# Mutating a minibinder against a DnaB-like helicase domain

The target was a bacterial protein containing a DnaB-like DNA helicase N-terminal domain. Its binding site was mostly helical, with exposed hydrophobic patches and a strongly acidic stretch.

Target sequence: MANNPNNKNGMLEKMPPQNIEAEKSLLGCLLLDKNAVVKVVDSLQPKDFYKQIHQKIYQTILELFEKNEPVDLLALSARLKEKKLLEEIGGNSYLTDIINTVPTATHILNYSKIVRRKRILRDLIGASQEINTFGHDEEEDIDILLDKAEQKIFSIALICSTLEEAASST

Starting binder sequence: DIPRLKAMEKELEEQIAETQAENEEAYQNLREARKSGASEAIKDKYRALIRSTRSTLYPLKYQLAEVKRMYWQAVVARRLAQ

The two are predicted to dock like this:
């Protein structure tokens, strides 16, 4: 049996559910059309993004929108720089790459659904791992262990509820 | 209105945090009661607290999610009225 770290990392390791292209396309829509954020803001959360830098970009977009400021490249770049995050996310070069990912904001709801579905799948994997640890707790009552597992699934069901609401609005 | 919805969000978050802390304390106390060989009556008290705090917690979390959605819908409405 070969115990090759490179082979193990590249061949056997499953990446968490993600779609980085859809994440970039979603953010591109938000920056391309200053009014696109209204279509997703009541459902799309920073944690829906897999990439940490995308979470920070979207969180900053939410801050601009909440304060009734323009959601565009210039305002976003300035705010990220004030937060000392601009260099971390890849600078203005990366923000320009994001905008160039899409020609139009027309499909923002489709991209949002893809990104949110991947987040739900990641949360299911996380809940499964936690529930597995509950199965090894031989000292705790079965009722209590089932209650803890139910709480983990309930948290995911709340996310699914907001995804269903966004789909029904258009 | 936006200030009212933000106040409701904060109040629900405080209630959830308090109830969740009670739930976690009950789990810890049950674990300690088992290790110390406490009576079944003492352990049942903590089991009841776990169930009670859970049944309080679920509606609160659902309400918080609804209030958060309403908040953003209000922010959108404000933006579009301009």
């Amino acid at each position: 049996m070969a115990n090759n770290p490179n082979n193990k990392n590249g061949m056997l390791e499953k990446m968490p559910p993600q779609n980085i292209e859809a994440e970039k396309s979603l953010l591109g829509c938000l920056l391309l059309d200053k009014n696109a954020v209204v279509k997703v803001v009541d459902s799309l959360q920073p944690k829906d993004f897999y990439k940490q830098i995308h979470q920070k970009i979207y969180q900053t977009i939410l801050e601009l929108f909440e304060k009734n400021e323009p959601v565009d490249l210039l305002a976003l770049s300035a705010r990220l720089k004030e937060k000392k995050l601009l260099e971390e996310i890849g600078g203005n070069s990366y923000l320009t790459d994001i905008i160039n990912t899409v020609p139009t904001a027309t499909h923002i709801l489709n991209y949002s659904k893809i990104v949110r579905r991947k987040r739900i799948l990641r949360d299911l994997i996380g809940a499964s791992q936690e529930i597995n640890t509950f199965g090894h707790d031989e000292e705790e009552d079965i009722d209590i262990l089932l209650d803890k597992a139910e709480q983990k699934i309930f948290s995911i069901a709340l996310i699914c509820s907001t995804l269903e609401e966004a789909a029904s609005s258009t | 209105d936006i200030p009212r919805l933000k106040a409701m969000e904060k109040e629900l978050e405080e209630q959830i945090a308090e109830t969740q802390a009670e739930n976690e304390e009950a789990y810890q106390n049950l674990r300690e009661a088992r290790k110390s060989g406490a009576s079944e009556a003492i352990k049942d008290k903590y089991r009841a607290l776990i169930r009670s705090t859970r049944s309080t917690l679920y509606p609160l979390k659902y309400q918080l999610a609804e209030v958060k959605r309403m908040y953003w819908q209000a922010v959108v409405a404000r933006r579009l009225a301009q």

The 82-residue binder had two helices. The second made most of the contacts, running from the target's acidic D141, D143 and D147, past F154 and L158, to a patch around F65. The first helped cover the acidic end.

All structures and outcomes here are computed predictions, untested by experiment.

## Trial 1: Position 58

The first mutation was Y to F at position 58, midway along the second helix, where tyrosine lay against target Q151 and F154. Given this change, the binder would likely bind no differently. Phenylalanine kept both contacts, suggesting that the hydroxyl added little. The starting sequence remained the working design.

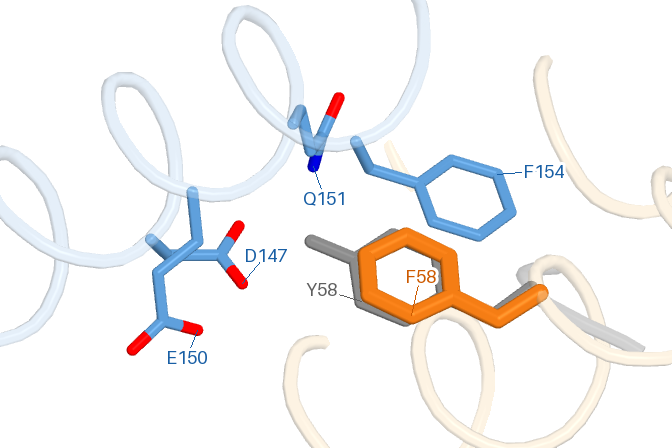
Y to F at position 58, with the old side chain gray, the new one orange, and target D147, E150, Q151 and F154 blue. These views use one predicted model apiece and draw its polar contacts as dashes; the text goes by what most predictions agree on, which may be fewer bonds.

## Trial 2: Position 31

R to V at position 31 replaced a first-helix arginine that grazed target E140. The target was predicted to find this an unchanged partner. Valine also just brushed E140, and although nearby hydrogen bonds shifted, the position seemed peripheral.

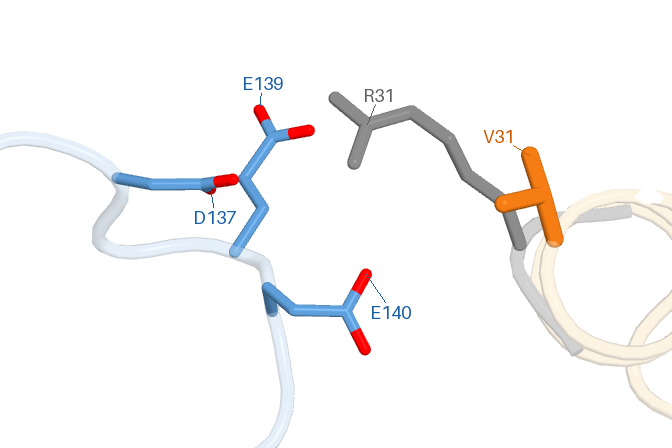
R to V at position 31, near target D137, E139 and E140.

## Trial 3: Position 47

R to H at position 47, early in the second helix, replaced an arginine salt-bridged to target D141. Versus the working design, this was probably an equally good binder. Histidine hydrogen-bonded to D141, so the charged pairing appeared dispensable.

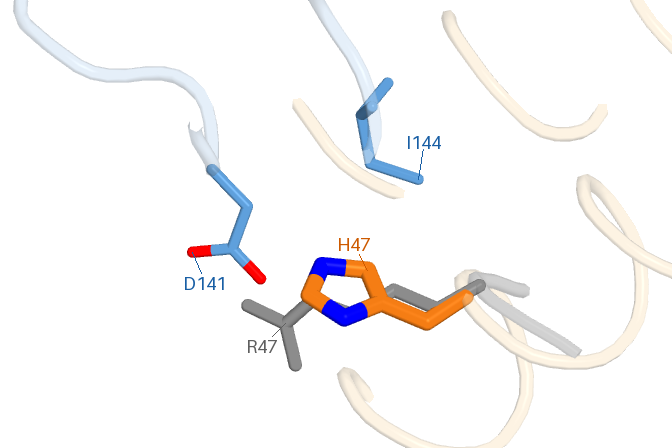
R to H at position 47, near target D141 and I144.

## Trial 4: Positions 27 and 34

Y to L at position 27 came with R to L at position 34, both in the first helix. The tyrosine had touched target I144 and K148 and hydrogen-bonded to D147; the arginine had bonded to the E139 backbone and formed salt bridges with E140 and D141.

The predicted bottom line: binding unaffected. Binder L27 rested on target I144, and L34 on target D141. New contacts from binder R47 and I50 may have offset the losses.

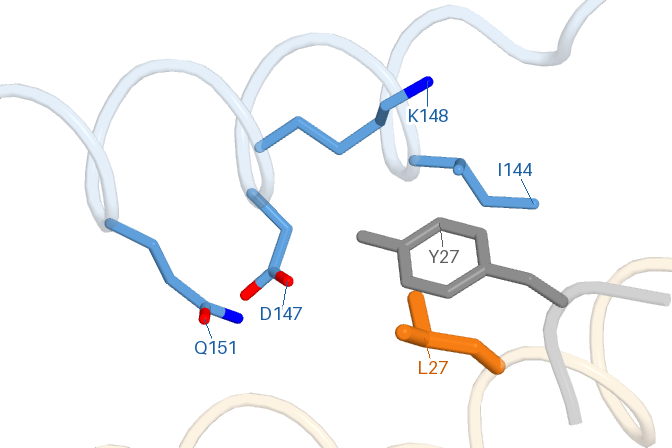
Y to L at position 27, near target I144, D147, K148 and Q151.

## Trial 5: Position 58

Y to M at position 58 swapped the ring lying against target Q151 and F154 for a flexible chain. Modelled binding held steady. Methionine reached both residues, which suggested that a nonpolar side chain could serve here without being aromatic.

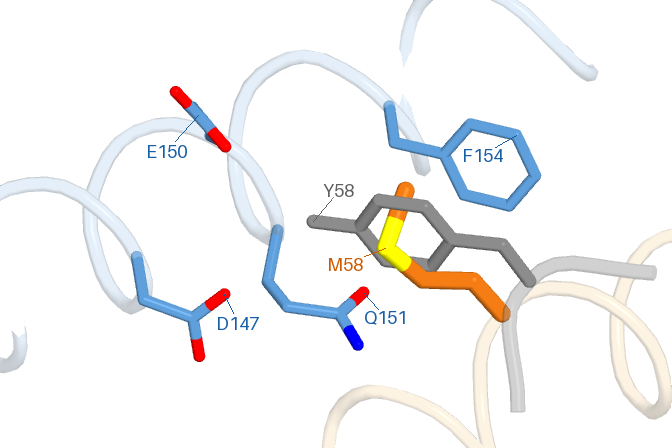
Y to M at position 58, near target Q151 and F154.

## Trial 6: Position 47

R to Q at position 47 removed a charge paired with target D141. The computed call was no change. Glutamine only skimmed target D143, and binder R51 lost its salt bridge to that residue. Individual bridges here apparently counted for little, perhaps because water competes for exposed charges.

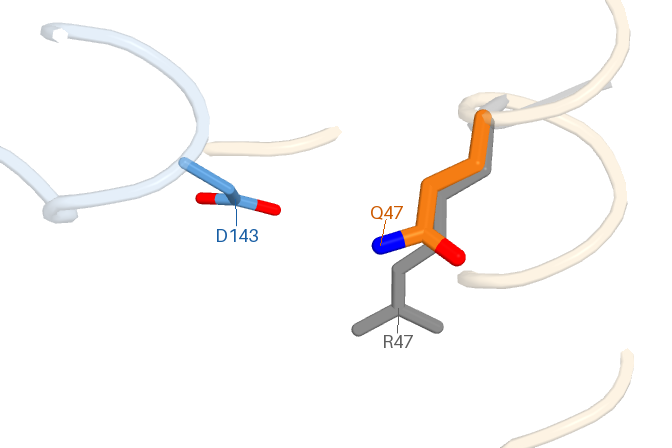
R to Q at position 47, near target D143, with the old binder overlaid on the new pose.

## Trial 7: Positions 54 and 72

This trial combined R to Y at position 54 with W to V at position 72, both in the second helix. The arginine had paired with target D147 and E150, while the tryptophan had spanned target V41, D42, L62, F65 and E66.

With both mutations, the binder would likely bind far worse. Binder Y54 touched target D147, K148 and Q151 but could form no salt bridges, and the small valine reached only target V41 and D42. Losing the tryptophan's broad coverage was a plausible cause, though neither mutation was tried alone.

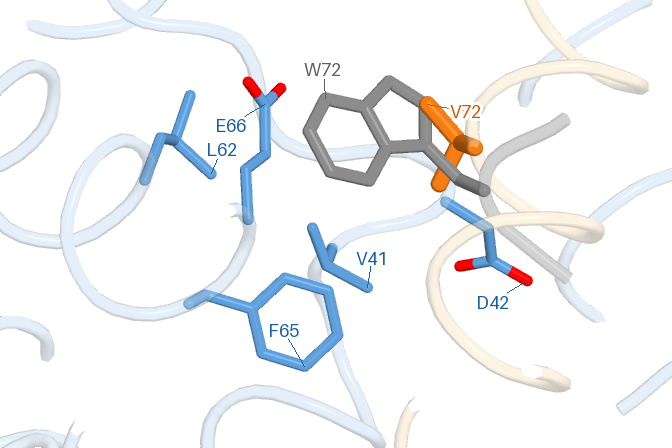
W to V at position 72, near target V41, D42, L62, F65 and E66.

## Trial 8: Position 75

V to L at position 75 lengthened a side chain that sat against target F65, late in the second helix. The target was predicted to find this a tighter partner, and it became the working design.

Leucine kept the F65 contact and also reached target E66, probably covering more of the patch beside binder W72. Elsewhere, binder R78 settled against target N68, and binder Y27 gained a hydrogen bond to target Q151.

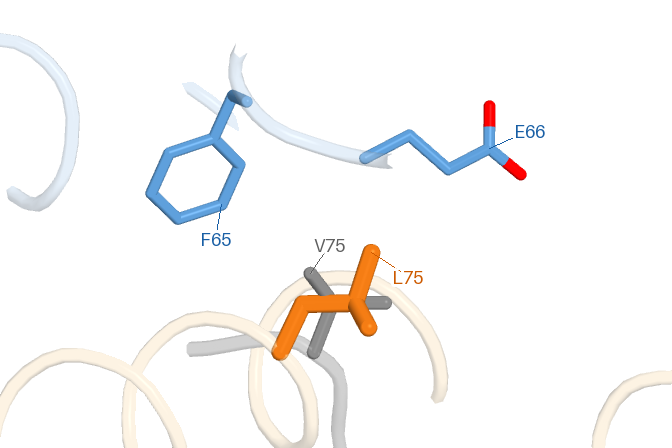
V to L at position 75, near target F65 and E66.

## Trial 9: Positions 27 and 61

Y to I at position 27 was paired with K to Q at position 61. The tyrosine had touched target I144 and hydrogen-bonded to D147 and Q151; the lysine, in the second helix, had leaned on target F154. Versus the working design, this variant was predicted to be the stronger binder, and both mutations were carried forward.

Isoleucine kept the I144 contact and glutamine the F154 contact. Binder L30 and I50 now met target D141 and D147, respectively, while target E150 traded a salt bridge with binder R54 for a hydrogen bond with binder Y58. The helices may have seated better, but neither mutation could be credited alone.

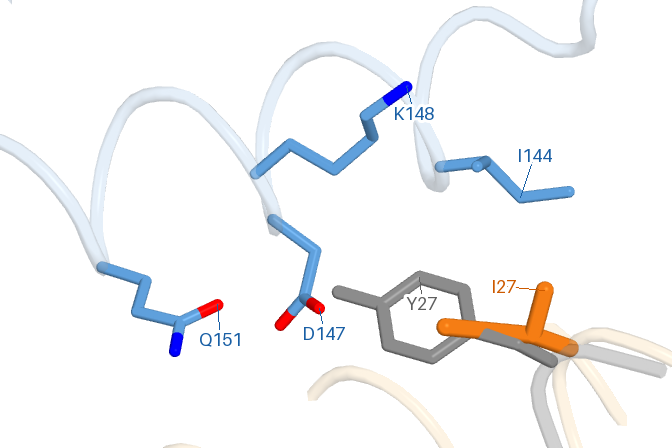
Y to I at position 27, near target I144, D147, K148 and Q151.

## Trial 10: Positions 34 and 50

R to E at position 34 came with I to F at position 50. The arginine had engaged target E139, E140 and D141, and the second-helix isoleucine had touched target D147. The bottom line was poorer predicted binding.

Phenylalanine spread over target D143, I144 and D147, while glutamate put a negative charge beside target D141. Since leucine at position 34 had been tolerated in trial 4, repulsion seemed likelier than lost salt bridges as the cause, though the bulky ring might have contributed.

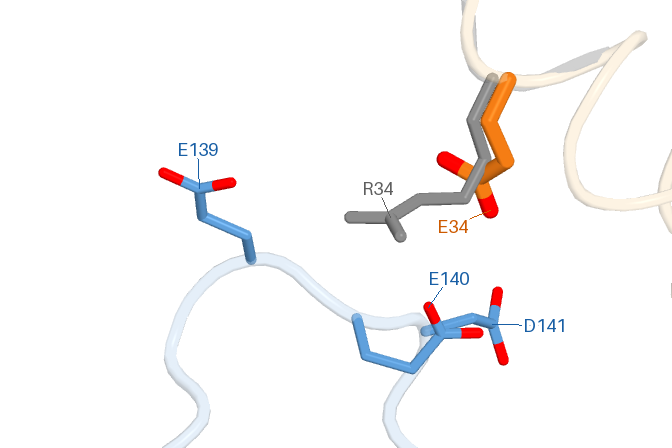
R to E at position 34, near target E139, E140 and D141.

## Trial 11: Positions 71 and 79

Late in the second helix, Y to E at position 71 joined R to F at position 79. The tyrosine had hydrogen-bonded to target E66; the arginine had touched target F65 and bonded to N68 and the E69 backbone. Binding stayed level in the model. Glutamate found no stable partner, while phenylalanine lay against target N35, V38 and F65, possibly balancing the lost hydrogen bonds.

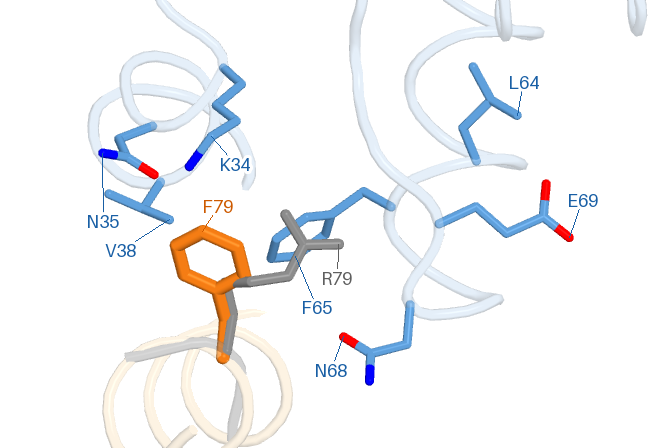
R to F at position 79, near target N35, V38, F65, N68 and E69.

## Trial 12: Position 58

Y to F at position 58 returned, now that the tyrosine hydrogen-bonded to target E150 as well as touching F154. The predicted call was no change. Phenylalanine contacted both residues without that bond, again suggesting that the hydroxyl was optional.

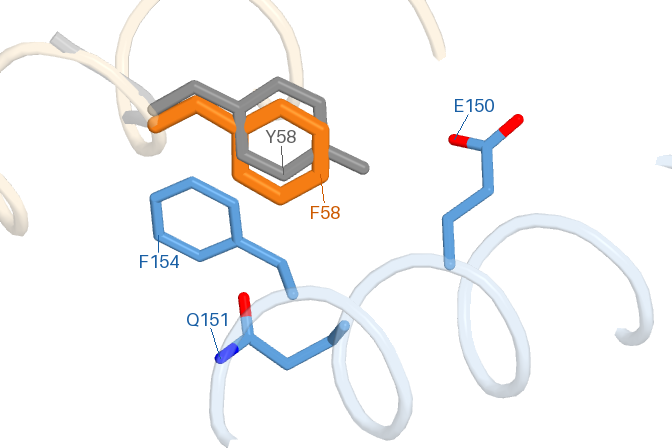
Y to F at position 58, near target E150, Q151 and F154.

## Trial 13: Position 73

Q to K at position 73 replaced a second-helix glutamine hydrogen-bonded to target D42. Given lysine, the binder would likely bind about as well. It touched D42 but formed no salt bridge, a reminder that neighboring opposite charges need not pair.

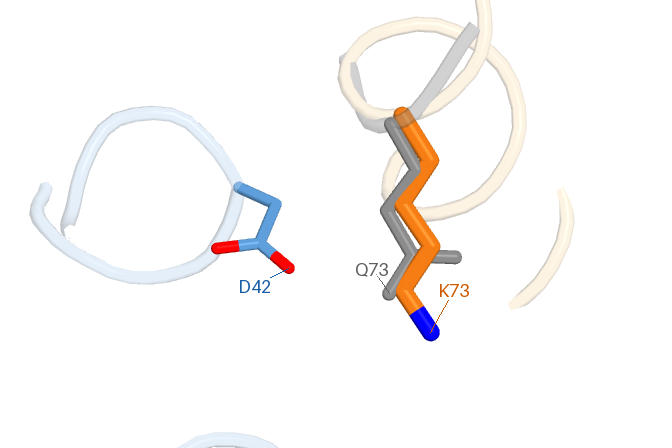
Q to K at position 73, near target D42.

## Trial 14: Position 82

Q to L at position 82 altered the binder's terminal residue, which had hydrogen-bonded to target N68. The target was expected to find it an unchanged partner. Leucine hardly reached N68; a bond from a loose chain end was probably worth little.

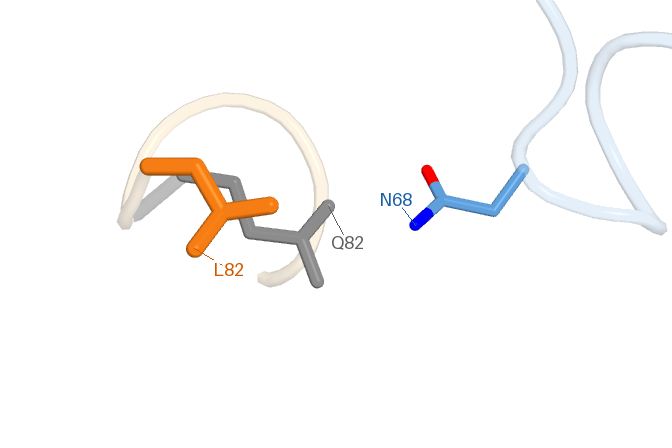
Q to L at position 82, near target N68.

## Trial 15: Position 6

K to R at position 6 changed a first-helix lysine that by now only grazed target E66. Versus the working design, the variant was modelled as equally good. Arginine formed a salt bridge with E66, perhaps too exposed to matter.

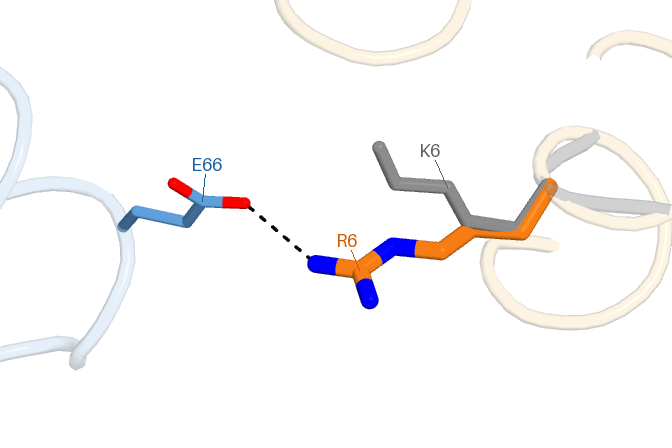
K to R at position 6, near target E66.

## Trial 16: Position 23

N to D at position 23 replaced a first-helix asparagine in faint contact with target D147. The prediction came down to poorer binding. Aspartate, nearly the same shape, placed a negative charge near D147, pointing to repulsion. Binder Y58 also lost its hydrogen bond to target E150, but trial 12 had tolerated that loss.

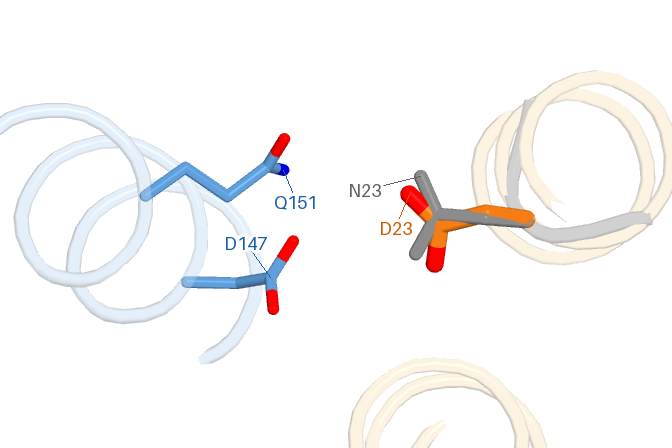
N to D at position 23, near target D147 and Q151.

## Trial 17: Positions 72 and 78

W to I at position 72 came with R to H at position 78. The tryptophan had covered target V41, D42, L62, F65 and E66; the arginine had touched target N68 and bonded to the E66 backbone. Modelled binding dropped.

Isoleucine reached only V41 and D42, and histidine made no lasting contact. Binder Y71 also let go of target E66, and binder L75 of target F65. As in trial 7, suspicion fell on the missing tryptophan, though its effect was not isolated.

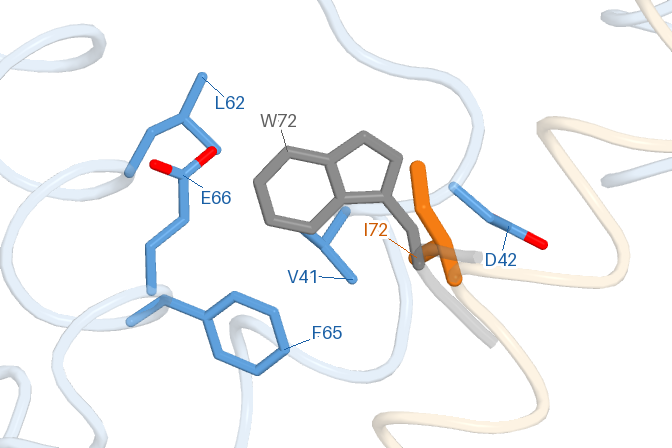
W to I at position 72, near target V41, D42, L62, F65 and E66.

## What this target wants

The best design came from trial 9 and carried V to L at position 75, Y to I at position 27 and K to Q at position 61. It was predicted to bind far better than the start, with a confidently modelled interface.

Final binder sequence: DIPRLKAMEKELEEQIAETQAENEEAIQNLREARKSGASEAIKDKYRALIRSTRSTLYPLQYQLAEVKRMYWQALVARRLAQ

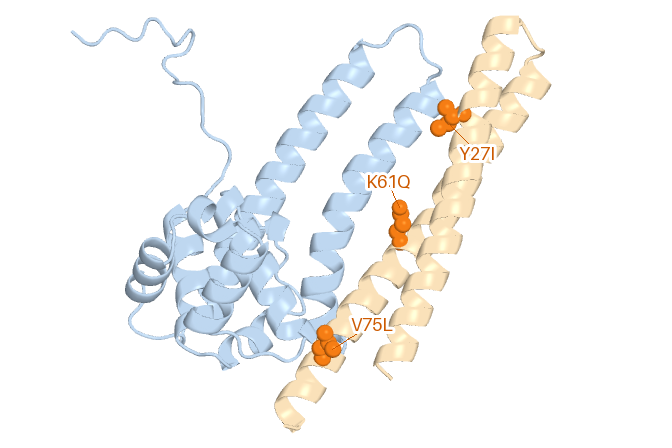
The final complex, with the target pale blue, the binder pale orange and the mutated side chains as orange spheres.

The predictions favored broad hydrophobic coverage around target F65, with tryptophan at binder position 72 and leucine at 75. Against target F154, position 58 accepted tyrosine, phenylalanine or methionine. Isoleucine at 27 and glutamine at 61 were favored as a pair. Binder Y62 and A65 covered target L158, and binder V76 met target V38 and F65, but these were never varied.

Binder arginines lined the acidic stretch, yet several salt bridges and peripheral hydrogen bonds could go without predicted cost. The changes to avoid, on this evidence, were shrinking position 72 and putting negative charge opposite the target's acids, at position 23 and probably 34.